A phenylalanine on a loop, just after a pair of aspartates, is the landmark of this site on a CDI immunity protein domain-containing protein from Pseudomonadota. The site also takes in a partly hydrophobic helical surface and the start of the chain.

The target sequence, which may be one domain of the protein: MKNNIFLNLNKKSINNNHFVISIFFETIYQFETKDTLLECFKNITTTGHFGVIGAQYEKIDATRWIGDYEEVNGFEYIDKAPSIYFSVGDDFNPEELIIPINLAYHYFNIAISDFLIAHPEYQKKCKEIQKTYSQTNCSLHET

The starting binder, a nanobody: EVQLVESGGGVVQPGGSLRLSCVASRIIDLLLMTAWYRQTPGNQRDWLATIYIFGTTRYADSVKGRFTVSRDNAKNTVYLQMNSLRPEDTALYYCRDSLNNYWGQGTLVTVSS

Co-folded model of the target and the binder:
């Protein structure tokens, strides 16, 4: 059993009642390779989806039928902002969450920083990935 | 060929307590993400509780405050402590390994006067 490295992420996500985010990264870190976790960090700004057993996310395509999401915590965000769906745990009773994509970028930036503290040998890869978070996160000052 | 084995079921009076155990029959994988379910005849299995890798617990509203899920990593065992039992808690109780999609055979709990 690996140590829990996501201390700063967990503090933020739990304080926002987004425990699904905590379980998501804990599951991947515990059961997958570091390279797989790096793909998880990258995919949110490229393909917009990622999945392993017990942890997945998917950007919500506004052109698709959204009835499957209607009971998910955060469903109200779909009509307000570009959003992303998270699912963790077993397929019989997963924990699910929808959040705005810009909030997900914020969580991912904290998570990758926690990972870098624990694994400083990944500094170049992590910094490259973190640049994509700021490049895709359009601020209000830029509108 | 890994099987999950539930134990600790039995007959108990209303208001009583039982502790169920869930263990893998072969000790290759740790029970790090485990859920408890129960089933009555003719119904679907109802989710009760889940314990996640680092000890976060989640409960169905019907058992919150009465049931507690816990894990002993040294014994590779997950427990369900059931307090203040009611006749409607009578069911076959299953544990499930959420990562490997594996079920136990069930342990019967009967709550009756």

All structures and binding effects here are model predictions, and experiments might show something different. Numbering is sequential along each chain and follows no antibody scheme.

At the start, binder Y37, R96 and S98 gather around target D90, next to that phenylalanine, F92. Binder L32, I53 and L99, one from each binding loop (CDR1 to CDR3), meet target F31 on the helical surface. Each mutant is made from the best design so far, called the parent, and compared with it.

Q: What do M33K, I53M and S98A do together?

A: They are predicted to destabilize the complex greatly, so the parent stays. In it, binder M33 touches target G89, binder I53 lies against target T27, Q30 and F31, and binder S98 hydrogen-bonds to target D90. The mutant cannot be placed reliably, and no single substitution can be blamed.

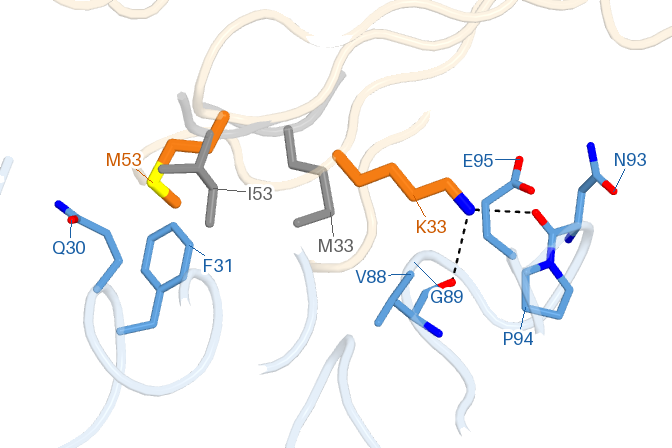
I53M and M33K near target Q30, F31 and G89, with old side chains gray, new ones orange and target residues blue. In every panel, a dashed line is a polar contact in that particular model; a bond that most other predictions lack is treated as absent in the text.

Q: How does I53V, in CDR2, fare alone?

A: Predicted binding is weaker, and isoleucine is kept. Valine is one carbon shorter and may fill the space beside target T27, Q30 and F31 less well, though there is no dependable model of the mutant complex to confirm this.

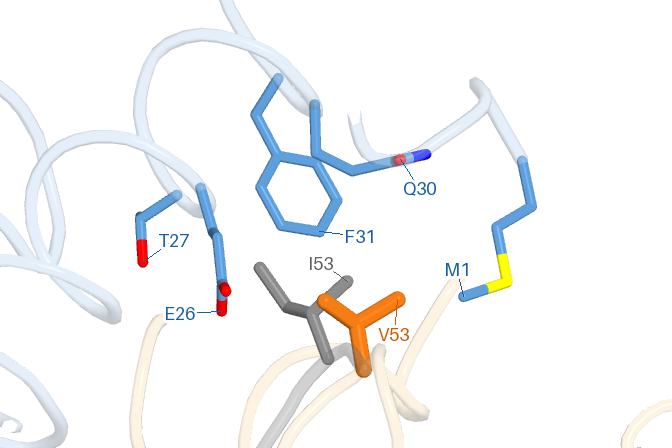
I53V laid onto the parent's pose, beside target T27, Q30 and F31.

Q: What about S98I, in CDR3?

A: Predicted affinity rises, and this mutant becomes the parent. The serine's hydrogen bond to target D90 disappears, but isoleucine still rests against that residue, and binder Y37 now packs against it too. Since D90 has other polar partners in binder Y37 and R96, added bulk may be worth more here than a hydroxyl.

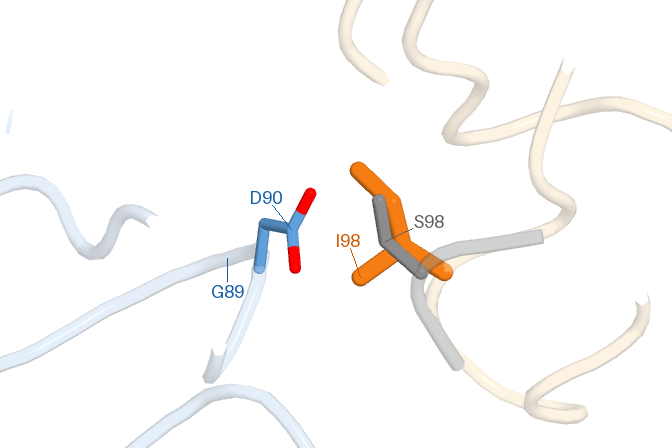
S98I beside target G89 and D90.

Q: What follows from combining L30P, M33Q and F54L?

A: Predicted binding is essentially unchanged, and the parent stands. Proline gives up a marginal contact with target M1, while glutamine hydrogen-bonds to target T27, which methionine only grazes. Leucine at binder position 54 keeps target E26 but trades M1, N3 and N4 for S22. These changes may offset one another, or each may matter little.

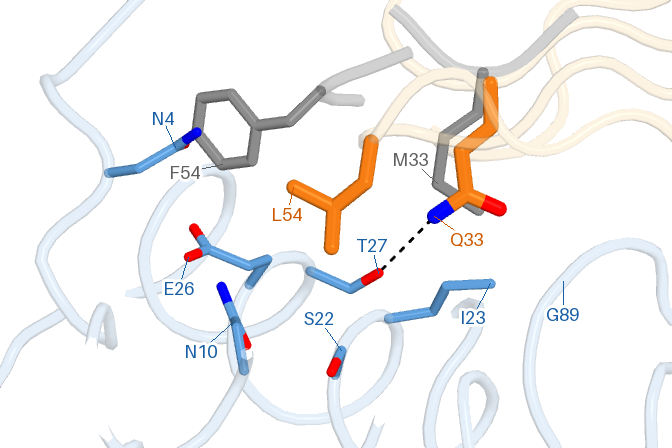
F54L and M33Q with target S22, E26 and T27.

Q: How does the complex respond to L32Y, R58E and R96Y?

A: The predicted effect is strongly negative, and the mutant, which has no credible docking, is dropped. In the parent, L32 nestles against target M1, Q30 and F31, while R58 forms a salt bridge with target E95 and R96 with target D90 and D91. Removing two positive charges and adding a negative one probably suits this acidic stretch poorly.

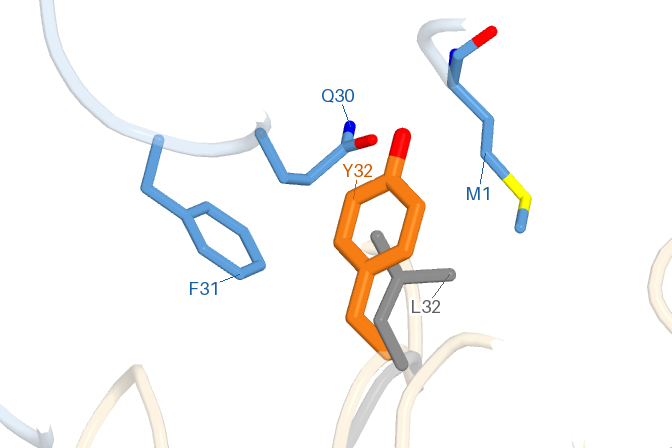
L32Y laid onto the parent's pose, near target M1, Q30 and F31.

Q: What happens with L32N, I53Y and T56W?

A: Predicted affinity falls, so none is kept. The nanobody docks differently: its positions 32 and 53 leave the patch around target F31, the asparagine going to target F19 and the tyrosine to target I23 and E95. The tryptophan lands on target G54, G89 and D90. These new contacts apparently do not make up for the original arrangement.

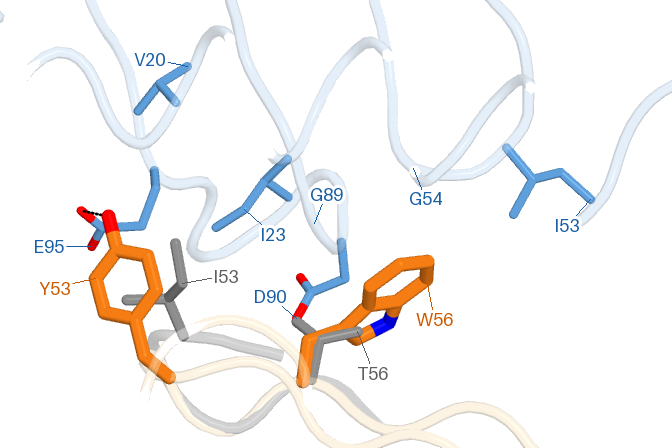
I53Y and T56W near target I23, D90 and E95, with the parent laid onto the new pose.

Q: What is the effect of R58N with R96S?

A: Predicted binding is much weaker, and both arginines stay. Short, neutral side chains cannot form the parent's salt bridges to target E95, D90 and D91. That is a likely cause, although the mutant's placement is uncertain and the two substitutions are not separated here.

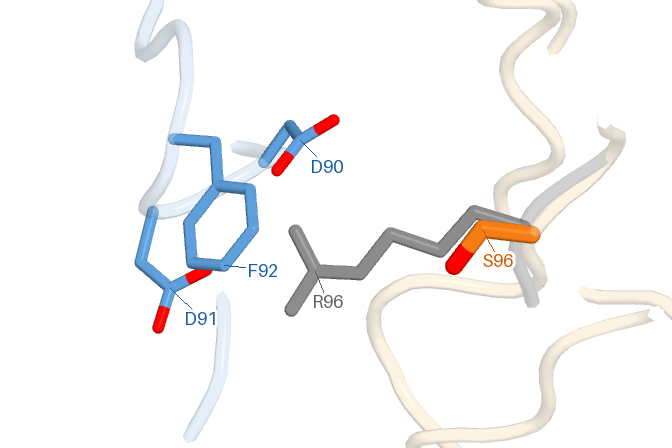
R96S laid onto the parent's pose, by target D90, D91 and F92.

Q: How do M33F and Y52S work out?

A: The pair is predicted to destabilize the complex severely and is set aside. Binder Y52 normally leans on target I23, while binder M33 only brushes target T27 and G89. Serine may leave a gap and phenylalanine may crowd its neighbours, but no trustworthy structure shows either.

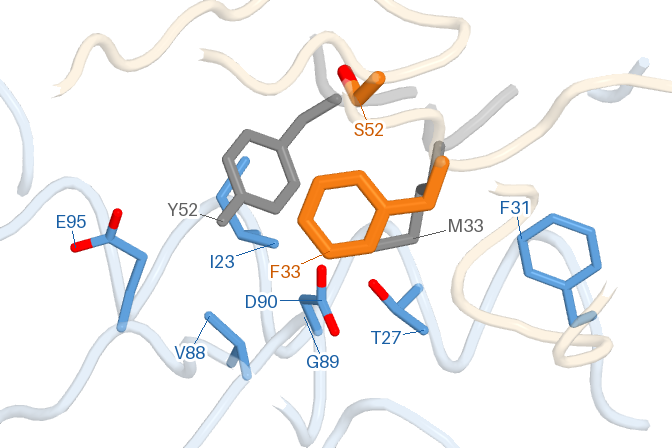
M33F and Y52S laid onto the parent's pose, near target I23, T27 and G89.

Q: And I53E together with F54M?

A: Predicted affinity falls sharply, leaving the parent in place. No clear binding mode emerges. Glutamate would bring a charge against target F31 and close to the acidic E26, plausibly a poor match, while methionine removes the ring that lies across target M1, N3, N4 and E26.

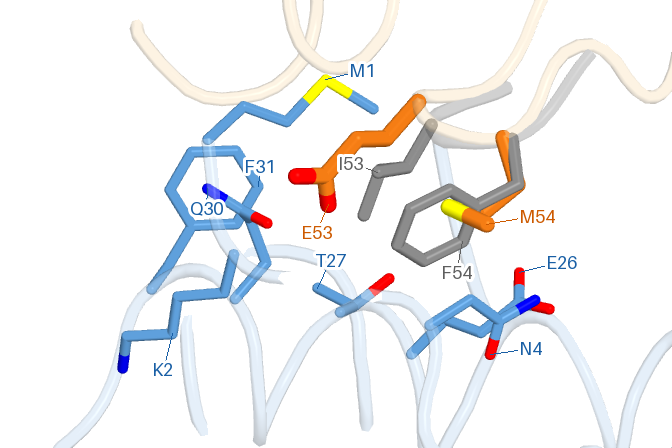
F54M and I53E laid onto the parent's pose, with target M1, E26 and F31.

Q: What do L30P and M33Q do alongside L99M?

A: The predicted effect is positive, and all three are carried forward. Binder Q33 again hydrogen-bonds to target T27, and binder P30 makes no lasting contact. In CDR3, methionine keeps the leucine's contacts with target F31 and the target's own I53, and also reaches T27. Engaging that threonine through both a hydrogen bond and packing may explain the gain.

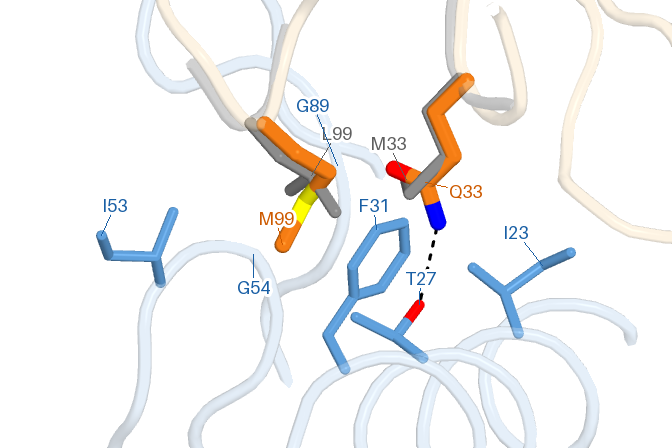
L99M and M33Q with target T27, F31 and I53.

Q: Where do T56Y and N101Q lead?

A: Predicted binding is stronger, making this the new parent. In CDR2, threonine touches target I23, whereas tyrosine meets target F19, a natural partner for an aromatic ring. Binder Q101 only skims target I53 and D91, where asparagine has no steady contact. The tyrosine's contact is the clearer one, but the two contributions cannot be separated.

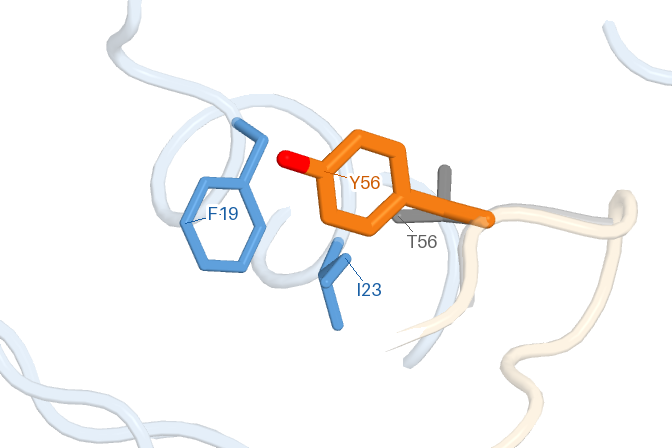
T56Y beside target F19 and I23.

Q: What comes of F54L, M99L and N100R?

A: Predicted affinity holds about level, and the parent is retained. Binder L54 shifts toward target S22, binder L99 loses target I53, and the previously unengaged position 100 now reaches target F31. Meanwhile, binder I53 exchanges target T27 and F31 for I23. The contacts seem to be redistributed without a net gain.

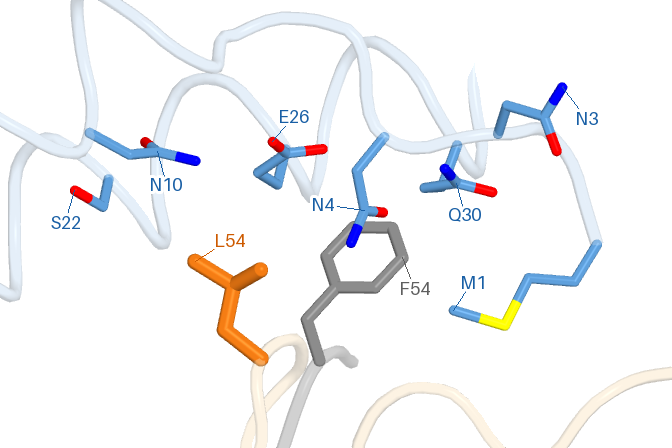
F54L among target M1, N4, S22 and E26.

Q: What if F54L and N100R come with D29G?

A: The predicted effect is roughly neutral, so nothing is adopted. Binder position 29 has no steady contact as either aspartate or glycine, and binder R100 only grazes target F31. Leucine again settles on target S22 and E26, which may compensate for leaving M1 and N4.

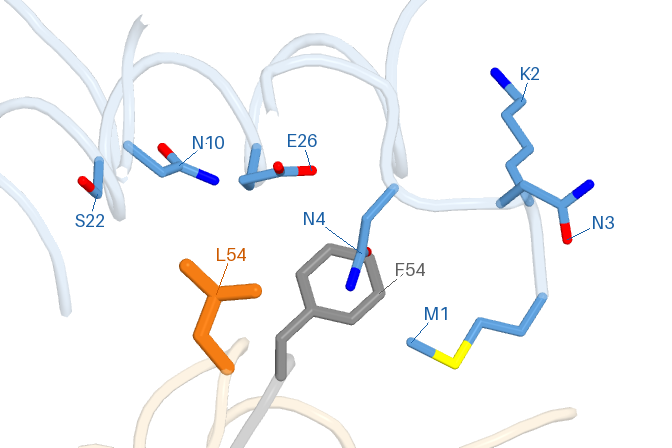
F54L with target M1, K2, S22 and E26.

Q: How do Y52H and Y56W, both in CDR2, perform?

A: They are predicted to destabilize the complex and are not kept. Histidine retains target I23 and adds a hydrogen bond to E95, while tryptophan spreads across target F19, I23 and E95. However, binder Y37 loses target F92, and binder I53 loses target T27 and F31. With gains beside losses, the contacts do not clearly explain the result.

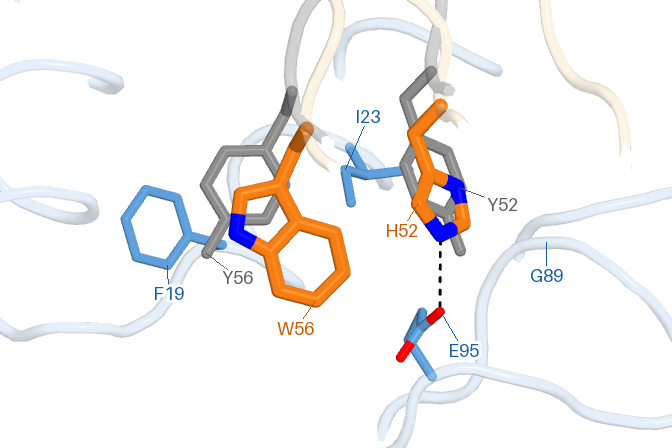
Y52H and Y56W near target F19, I23 and E95.

Q: What results from L32K, Y52W and Y56D?

A: Predicted binding is far weaker, and the parent remains. Tryptophan extends from target I23 to V88, G89 and E95, but aspartate abandons target F19, and lysine loses target Q30 while staying against M1 and F31. Placing charges at two largely hydrophobic contacts may be the cost, though the bulkier tryptophan could also contribute.

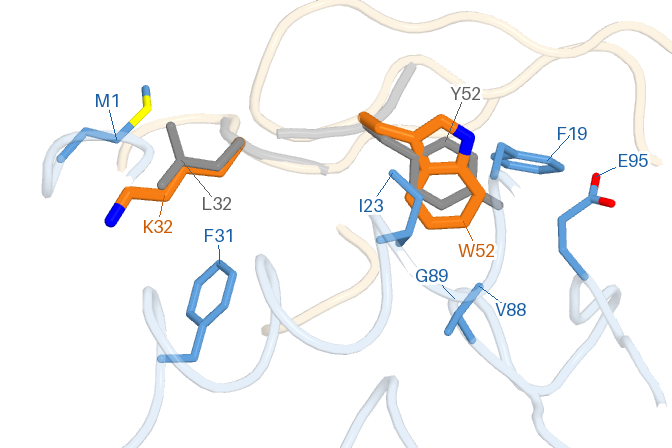
Y52W and L32K with target M1, I23, F31 and E95.

Q: What does pairing F54R with R96V do?

A: The predicted effect is large and negative, so the mutant is discarded. Its position on the target is unresolved. Valine cannot reproduce the salt bridge from binder R96 to target D90, and arginine replaces a ring that rests on target M1, N4 and E26. Either change could matter.

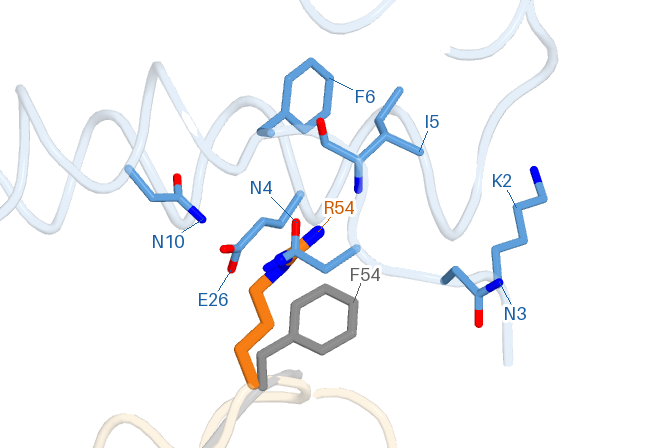
F54R laid onto the parent's pose, near target K2, N4 and E26.

Q: What does R96S do by itself?

A: Predicted affinity falls steeply, and arginine stays. This one substitution is enough to leave the nanobody without a reliable docking. Binder R96 both pairs with target D90 and lies against target F92, so the loop probably needs its positive charge, its length or both.

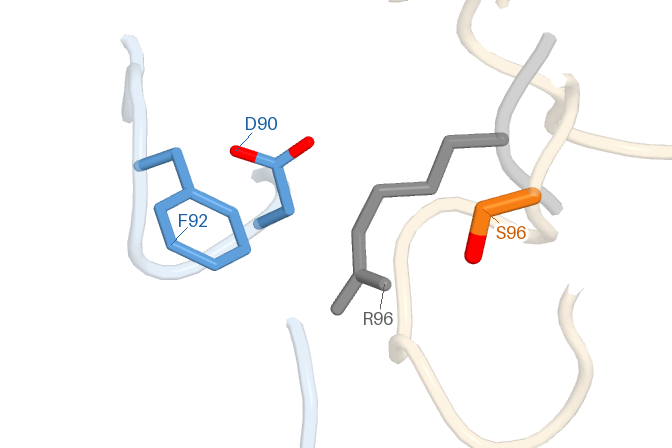
R96S beside target D90 and F92.

Q: How does F54L behave on its own?

A: Predicted binding is about the same, and the parent keeps phenylalanine. Leucine holds target E26 and swaps M1 and N4 for S22. Binder Y37 loses target F92, and binder I53 moves from target T27 and F31 to I23, suggesting that those particular contacts can be given up when others form.

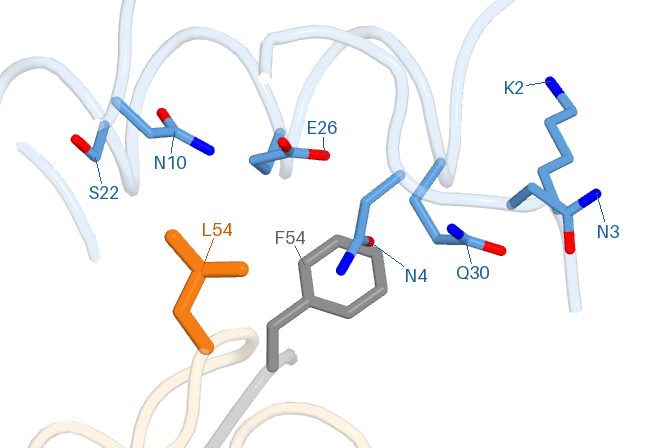
F54L near target N4, S22 and E26.

The best design overall carries L30P, M33Q, T56Y, S98I, L99M and N101Q. Its predicted binding is much stronger than that of the starting nanobody, and its interface is modelled with confidence.

Its sequence: EVQLVESGGGVVQPGGSLRLSCVASRIIDPLLQTAWYRQTPGNQRDWLATIYIFGYTRYADSVKGRFTVSRDNAKNTVYLQMNSLRPEDTALYYCRDIMNQYWGQGTLVTVSS

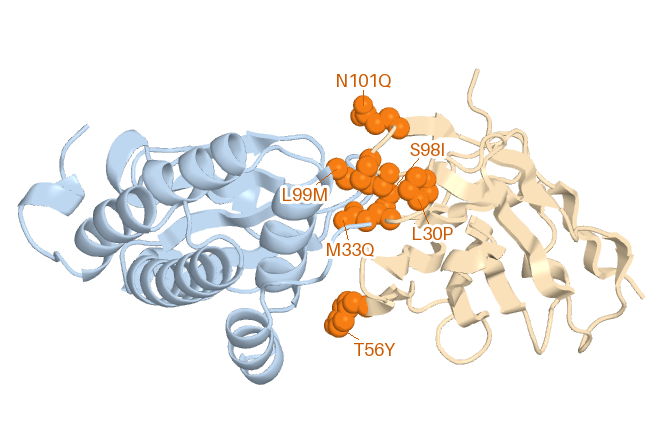
The whole final complex, with the target pale blue, the binder pale orange and side chains that differ from the start as orange spheres.

At the target's acidic loop, the predictions favor arginine at binder position 96, against target D90 and F92, and isoleucine over serine at position 98. Single substitutions support both choices. The binder's framework aromatics Y37, W47 and W103 cover the same loop, and binder R58 pairs with target E95, though none of these is tested alone.

On the helical surface, they favor isoleucine at binder position 53, where even valine weakens predicted binding. Evidence from combined substitutions supports a hydrophobic L32 near target F31, a hydrogen-bonding Q33 at target T27, and tyrosines at 52 and 56 against target I23 and F19. Binder position 54 accepts phenylalanine or leucine, and position 99 appears to accept methionine or leucine.

The predictions argue against removing binder R96 and, less directly, against placing charges at binder positions 32, 33, 53, 54 and 56 or replacing Y52. They also caution against choosing a larger side chain simply because it touches more of the target.